Tuning a minibinder against a BON domain protein

The target is a BON domain-containing protein from Rhizobiaceae, and the sequence used here may be just one domain of it.

Target sequence: MVFKKRTFFGQEPERETPEHPAELERQVAHWLAVAPGLDAADVTVTCSGNTVLLGGTVATEAEVVRAAEAASSVSGVAEVINRIGISKVGRG

The site spans two helices and neighbouring loops, mixing nonpolar and charged side chains. Facing it is a helical minibinder of 67 residues.

Starting binder: SNREFMRKLQYFYFLIQEDKVSLEEAEERFRELEREVPGGSEFNRDLFERIKGMYLEFKRRREAENQ

Here is the predicted structure of the unmutated complex.
Amino acid sequence: MVFKKRTFFGQEPERETPEHPAELERQVAHWLAVAPGLDAADVTVTCSGNTVLLGGTVATEAEVVRAAEAASSVSGVAEVINRIGISKVGRG
Amino acid sequence: SNREFMRKLQYFYFLIQEDKVSLEEAEERFRELEREVPGGSEFNRDLFERIKGMYLEFKRRREAENQ
């Protein structure tokens, strides 16, 4: 159970990481949806094991980085593959 | 750090959303988060304020159950 990754500050032996990708996917999606100033409605979240693939689009480079950081903060996420596109060049 | 703050904030959000924390523990965790909000990140501040709203609703609901 104890993995050396920084999933949490060594706090949760009673709550381990979600065992099912669908549960992890839901937790990541919910967490991204709470983020203000991040349009998570256009972000896709797909989980395979403990790897999270982020896709879709956001408006800014800052949002791309923050989405990946937010996803990586969720307990149970071991790797984030960030494939979010941005529409920065399309501004206007 | 911002990363550490976000990890604590996400875990707190999970606990209150899943109803897996006592009122006492939730208050303790919330107070810690309140002290740790990074001053240089508007994004983290706004995220904290949103979670604060969810905590206050959790608290209101749980206090009503205690009647």

At the start, binder helix 1 lies against target W31, V34 and V74, while helix 3 also covers target A35 and P36. Below, residues belong to the binder unless marked as the target's. Every structure and change in binding here is a prediction, with nothing measured. Each mutant is built from and compared with the best design so far, called the reference.

1. E18R ranks lower than the starting design. E18, on helix 1, forms a salt bridge with target R26, and arginine would put like charges together. That may explain the drop, but the mutant cannot be placed reliably on the target.

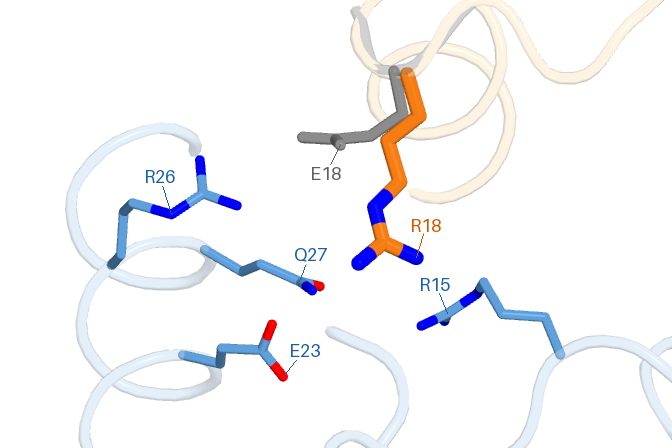
E18R laid onto the reference pose near target E23, R26 and Q27, with the old side chain gray, the new one orange and target residues blue. In every panel, a dashed line is a polar contact in that particular model; the description keeps to bonds found in a majority of the models.

2. S41T/R50K is expected to hurt binding. S41 sits in a loop without lasting target contact, while R50 on helix 3 hydrogen-bonds to the backbone of target V34 and rests against target V34 and P36. The mutant's binding mode is uncertain, and this pair alone cannot show which mutation is responsible.

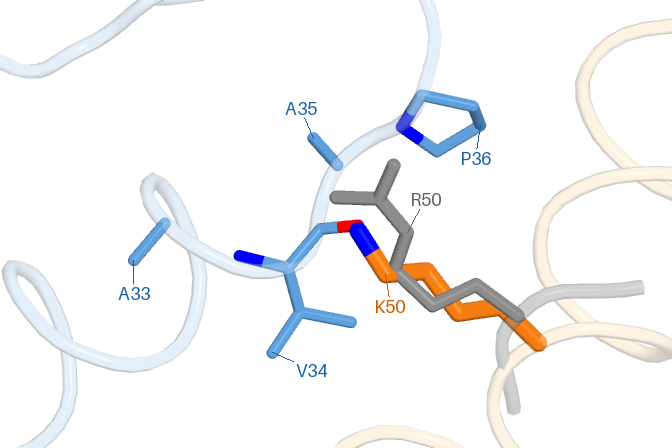
R50K beside target A33, V34, A35 and P36.

3. S41T alone also ranks lower, again without a dependable pose. The previous result therefore cannot be pinned on lysine. A branched threonine might disturb the loop, but the contacts offer no explanation.

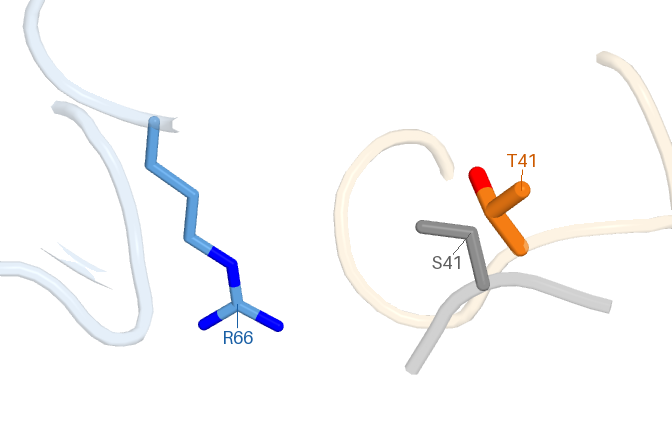
S41T with target R66.

4. With D46E/L47M, computed binding goes up, and this becomes the reference. On helix 3, D46 lies against target P36, whereas the longer E46 reaches target R66 to form a salt bridge. M47 keeps leucine's contacts with target W31, V34 and P36 and adds target A35. Both mutations look useful, though neither is tested alone.

The binder also shifts. Q10 gains a hydrogen bond to the backbone of target S73, F14 meets target H30, F43 trades target A35 and P36 for A70, and R7 leaves target S73.

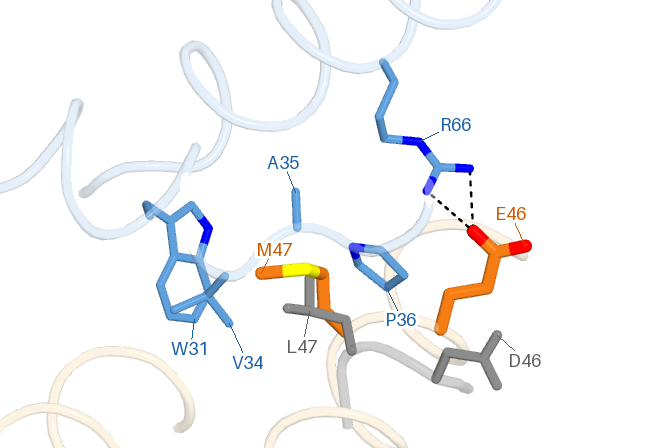
D46E/L47M with target W31, V34, A35, P36 and R66.

5. L9V ranks lower. Both side chains touch target W31 from helix 1, but valine is shorter, which may be why the binder repositions. M6 comes away from target W31, and Q10 loses its bond to the backbone of target S73.

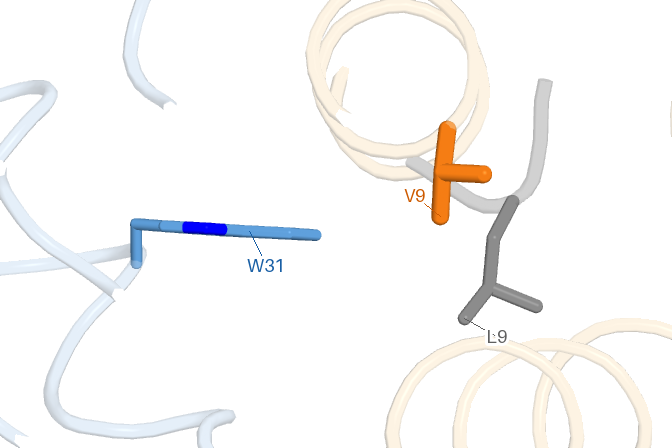
L9V beside target W31.

6. For R7L/R29K, computed binding goes down. On helix 1, leucine settles against target S75, which arginine only grazes. Position 29, on helix 2, has no stable target contact in either form. The contacts do not explain the loss, and the two mutations cannot be separated.

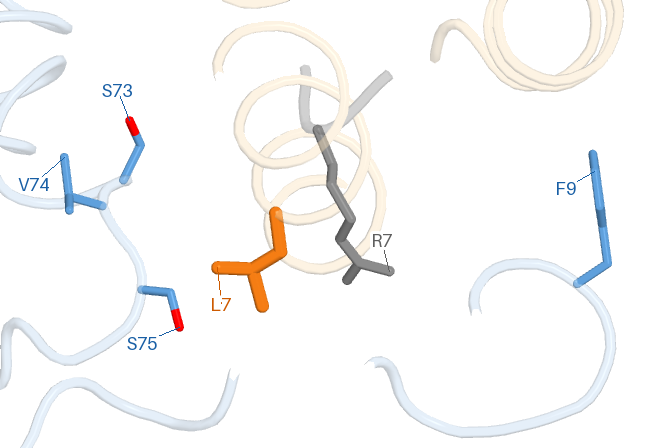
R7L near target S73, V74 and S75.

7. K8Y/Q10V, both on helix 1, is expected to hurt. K8 has no regular partner, but Q10 lies against target W31 and V74 and hydrogen-bonds to the backbone of target S73 and S75. Valine's side chain cannot make those bonds. That is a plausible cause, although the pose is unresolved and K8Y may contribute.

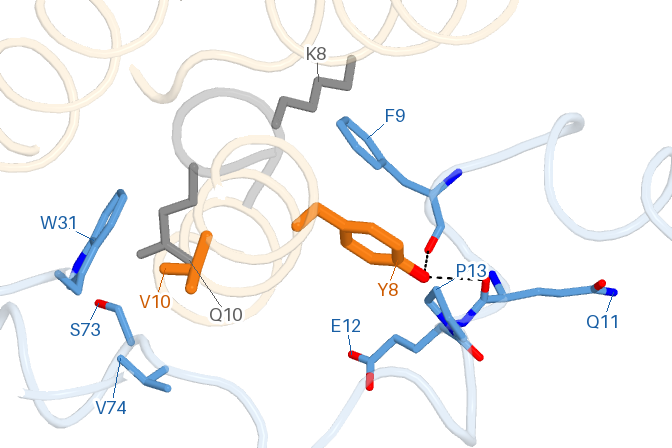
K8Y/Q10V with target residues including W31, S73 and V74.

8. F14Y ranks far higher and is carried forward. On helix 1, phenylalanine touches target Q27 and H30, while tyrosine keeps only the former. Elsewhere, R7 returns to target S73 and F43 to target A35 and P36, while Q10 loses its bond to target S73. The added hydroxyl may suit this polar edge, but no new hydrogen bond accounts for so large a gain.

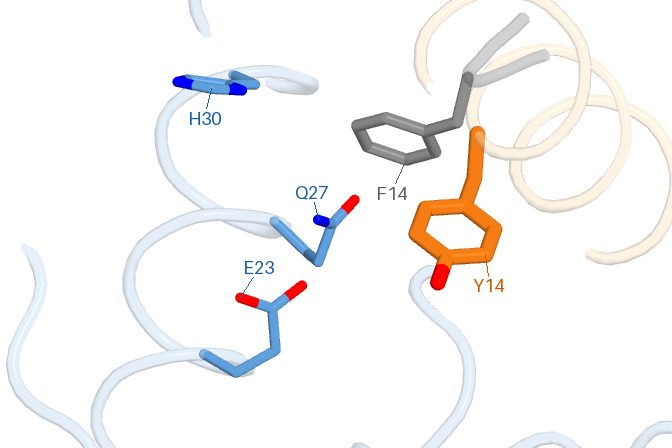
F14Y with target E23, Q27 and H30.

9. E18K leaves computed binding about level, so the reference stays. The salt bridge to target R26 disappears and lysine only brushes target E23 and Q27, while Q17 gains a possibly compensating hydrogen bond to target H30. The bridge thus seems dispensable here, and charge reversal alone is an incomplete explanation for E18R.

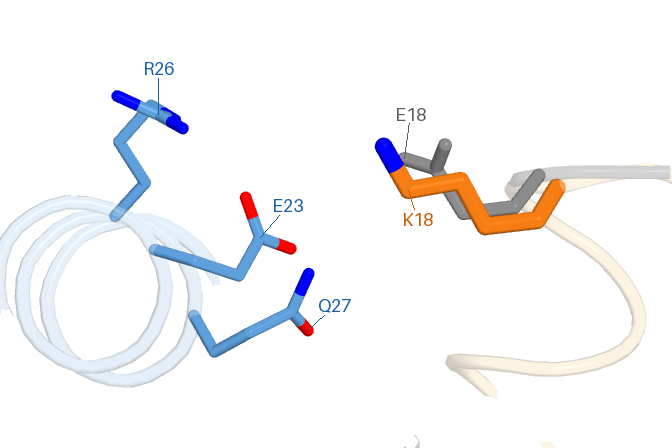
E18K with target E23, R26 and Q27.

10. F58W sends computed binding sharply down. Neither ring makes sustained target contact from this helix 3 position, yet the binder moves. E18 loses its salt bridge and F43 leaves target A35, while R7 slides from target S73 to S75 and Q10 regains its bond to target S73. The larger ring may act indirectly, by altering the binder's own packing.

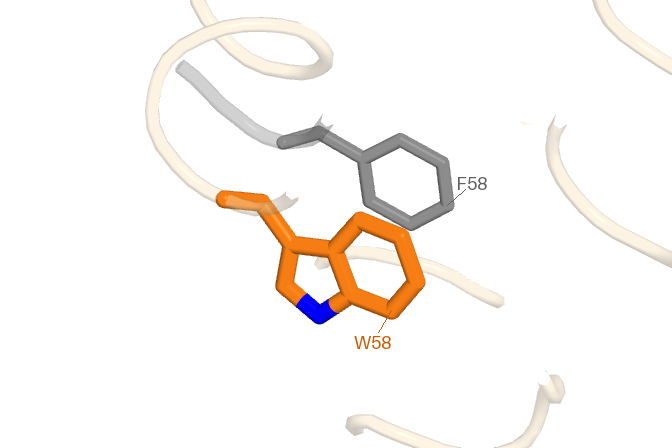
F58W, with no target residue near enough to draw.

11. R7I ranks far lower. Isoleucine touches target S75 where arginine touches target S73. Over on helix 3, F43 loses target A35 and P36, and E46 also leaves target P36. Both mutants with a nonpolar residue at position 7 fare worse, suggesting that a long polar side chain suits this spot.

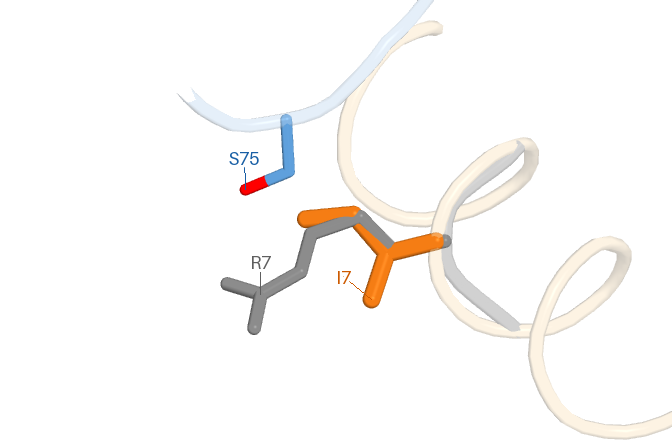
R7I near target S75, with the old binder laid onto the new pose.

12. Q10I is expected to hurt badly. Isoleucine keeps target W31 and V74 and adds target Q27, but gives up the hydrogen bond to the backbone of target S75. As the binder shifts, R7 leaves target S73, Y13 leaves target W31 and the E18 salt bridge breaks. Together with the Q10V pair, this suggests that glutamine's amide helps hold helix 1 in position.

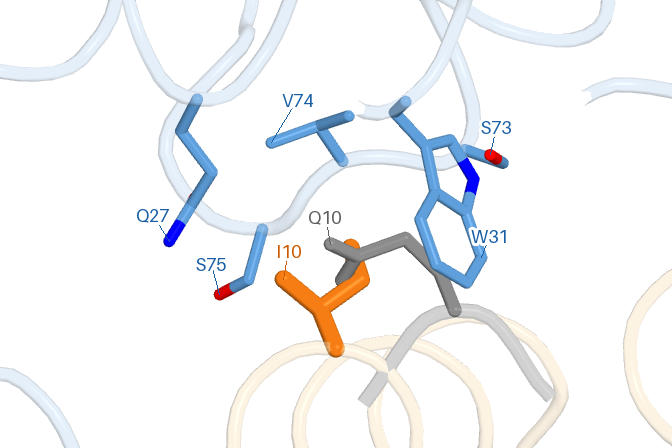
Q10I with target Q27, W31, S73, V74 and S75.

13. N44Q ranks higher and joins the reference. N44, on helix 3, has no consistent target contact, whereas Q44 hydrogen-bonds to target E69. One extra methylene probably brings the same amide chemistry within reach.

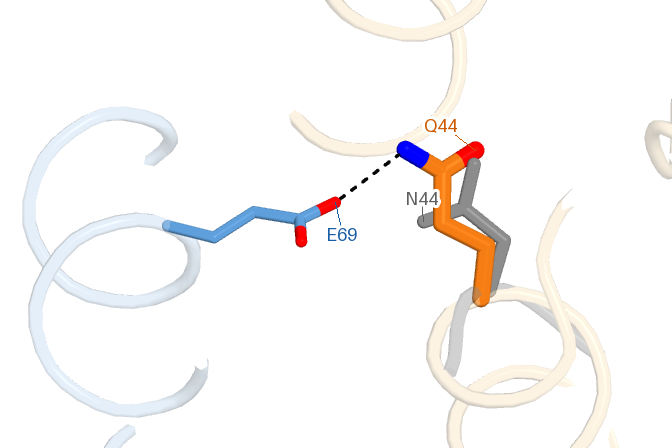
N44Q beside target E69.

14. With R50F, computed binding falls steeply. Phenylalanine rests on target V34 but cannot reproduce arginine's hydrogen bond to its backbone, and M54 loses contact with that valine too. Nonpolar contact appears to be a poor substitute for the bond.

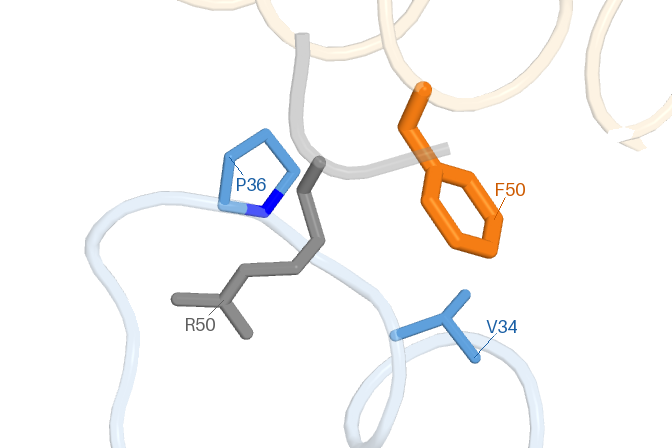
R50F with target V34 and P36.

15. F43L/E46D ranks far lower. On helix 3, F43 spreads across target A35, P36, R66, E69 and A70, while leucine reaches only target R66 and E69. The shorter D46 still touches target P36 but loses the salt bridge to target R66. The bond from Q44 to target E69 also goes. Either mutation, or both, could be responsible.

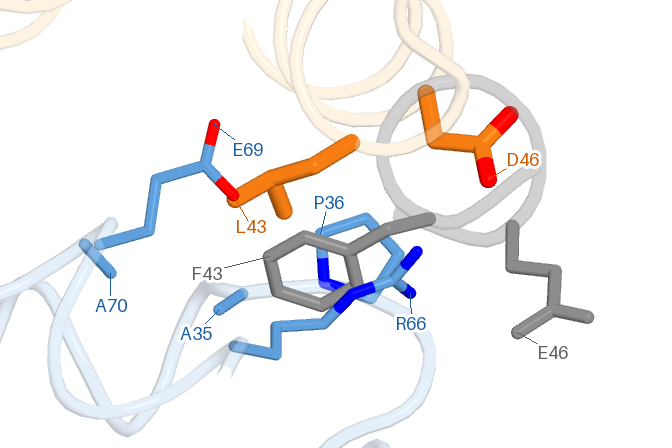
F43L/E46D with target A35, P36, R66, E69 and A70.

16. F43E is expected to hurt greatly. Glutamate trades the ring's broad packing for a salt bridge to target R66, close to the like charge of target E69. The binder shifts, bringing E18 near the acidic target E23, while E46 loses its own bridge to target R66 and Q44 its hydrogen bond. The new charge pair seems merely to displace an existing one.

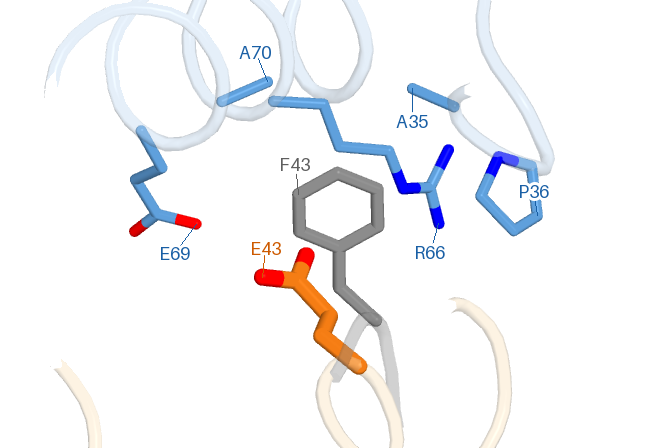
F43E with target A35, P36, R66, E69 and A70.

17. For Y13V/R50W, computed binding goes far down. In the reference, Y13 on helix 1 covers target W31 and V34, and R50 bonds to the backbone of target V34. Shrinking one and putting a bulky ring at the other could disrupt both helices' contacts, but there is no trustworthy pose to check.

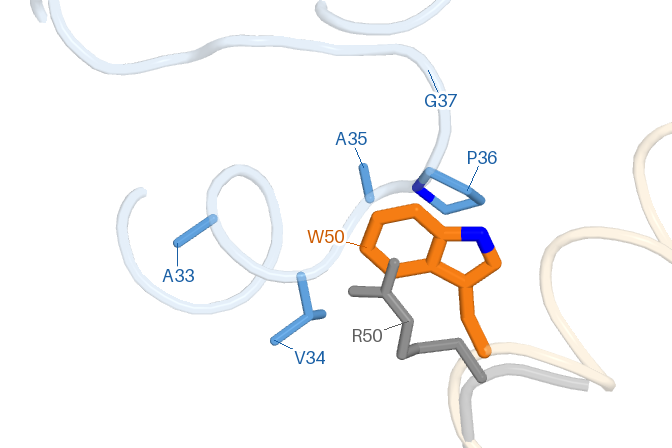
R50W laid onto the reference pose near target A33 through G37.

18. F43D ranks far lower. Like glutamate, aspartate pairs with target R66 in place of the ring's packing, while the binder moves and both the E46 salt bridge and the Q44 hydrogen bond vanish. Every replacement tried at position 43 is consistent with a need for a broad nonpolar surface.

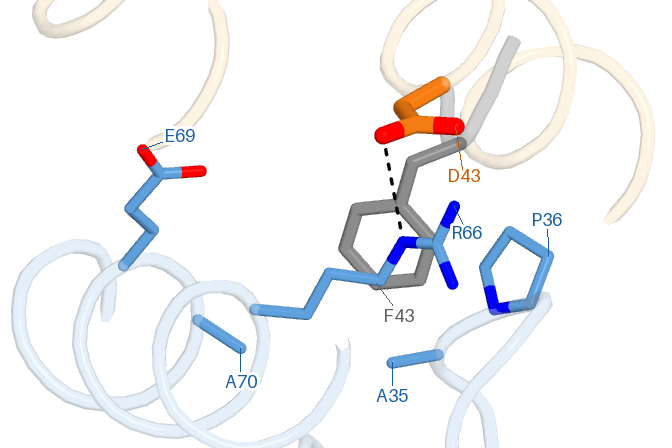
F43D with target A35, P36, R66, E69 and A70.

The best design is mutant 13, which carries F14Y/N44Q/D46E/L47M. It ranks far higher than the start, and its interface is predicted with confidence.

Final binder: SNREFMRKLQYFYYLIQEDKVSLEEAEERFRELEREVPGGSEFQREMFERIKGMYLEFKRRREAENQ

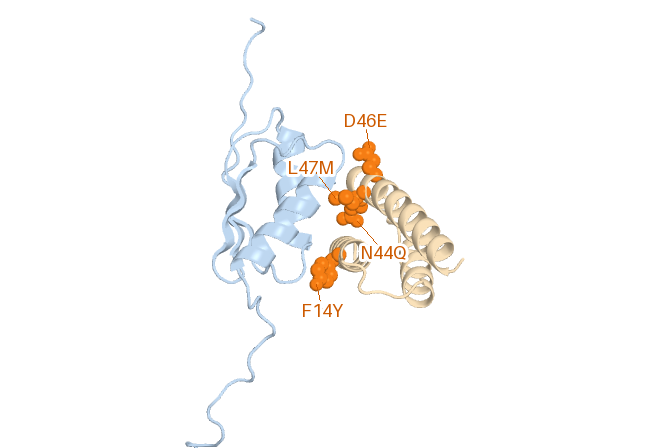
The final complex, with the target pale blue, the binder pale orange and the side chains of F14Y/N44Q/D46E/L47M as orange spheres.

The predictions favor a binder that covers target W31 and V34 with nonpolar and aromatic side chains, here L9, Y13, M47, I51 and M54. They also favor phenylalanine at 43, spanning target P36 and the helix bearing target R66, and tyrosine at 14 beside target Q27.

Around this core, the preferred polar side chains have enough reach to meet a specific partner: Q10 and R50 for the target backbone at S75 and V34, Q44 for target E69, and E46 for target R66. E18 pairs with target R26, although lysine there does about as well.

The predictions argue against acids at 43, nonpolar replacements at 7, 10 and 50, and shortening L9 to valine. Positions without steady target contact also deserve care, since both S41T and F58W lower computed binding.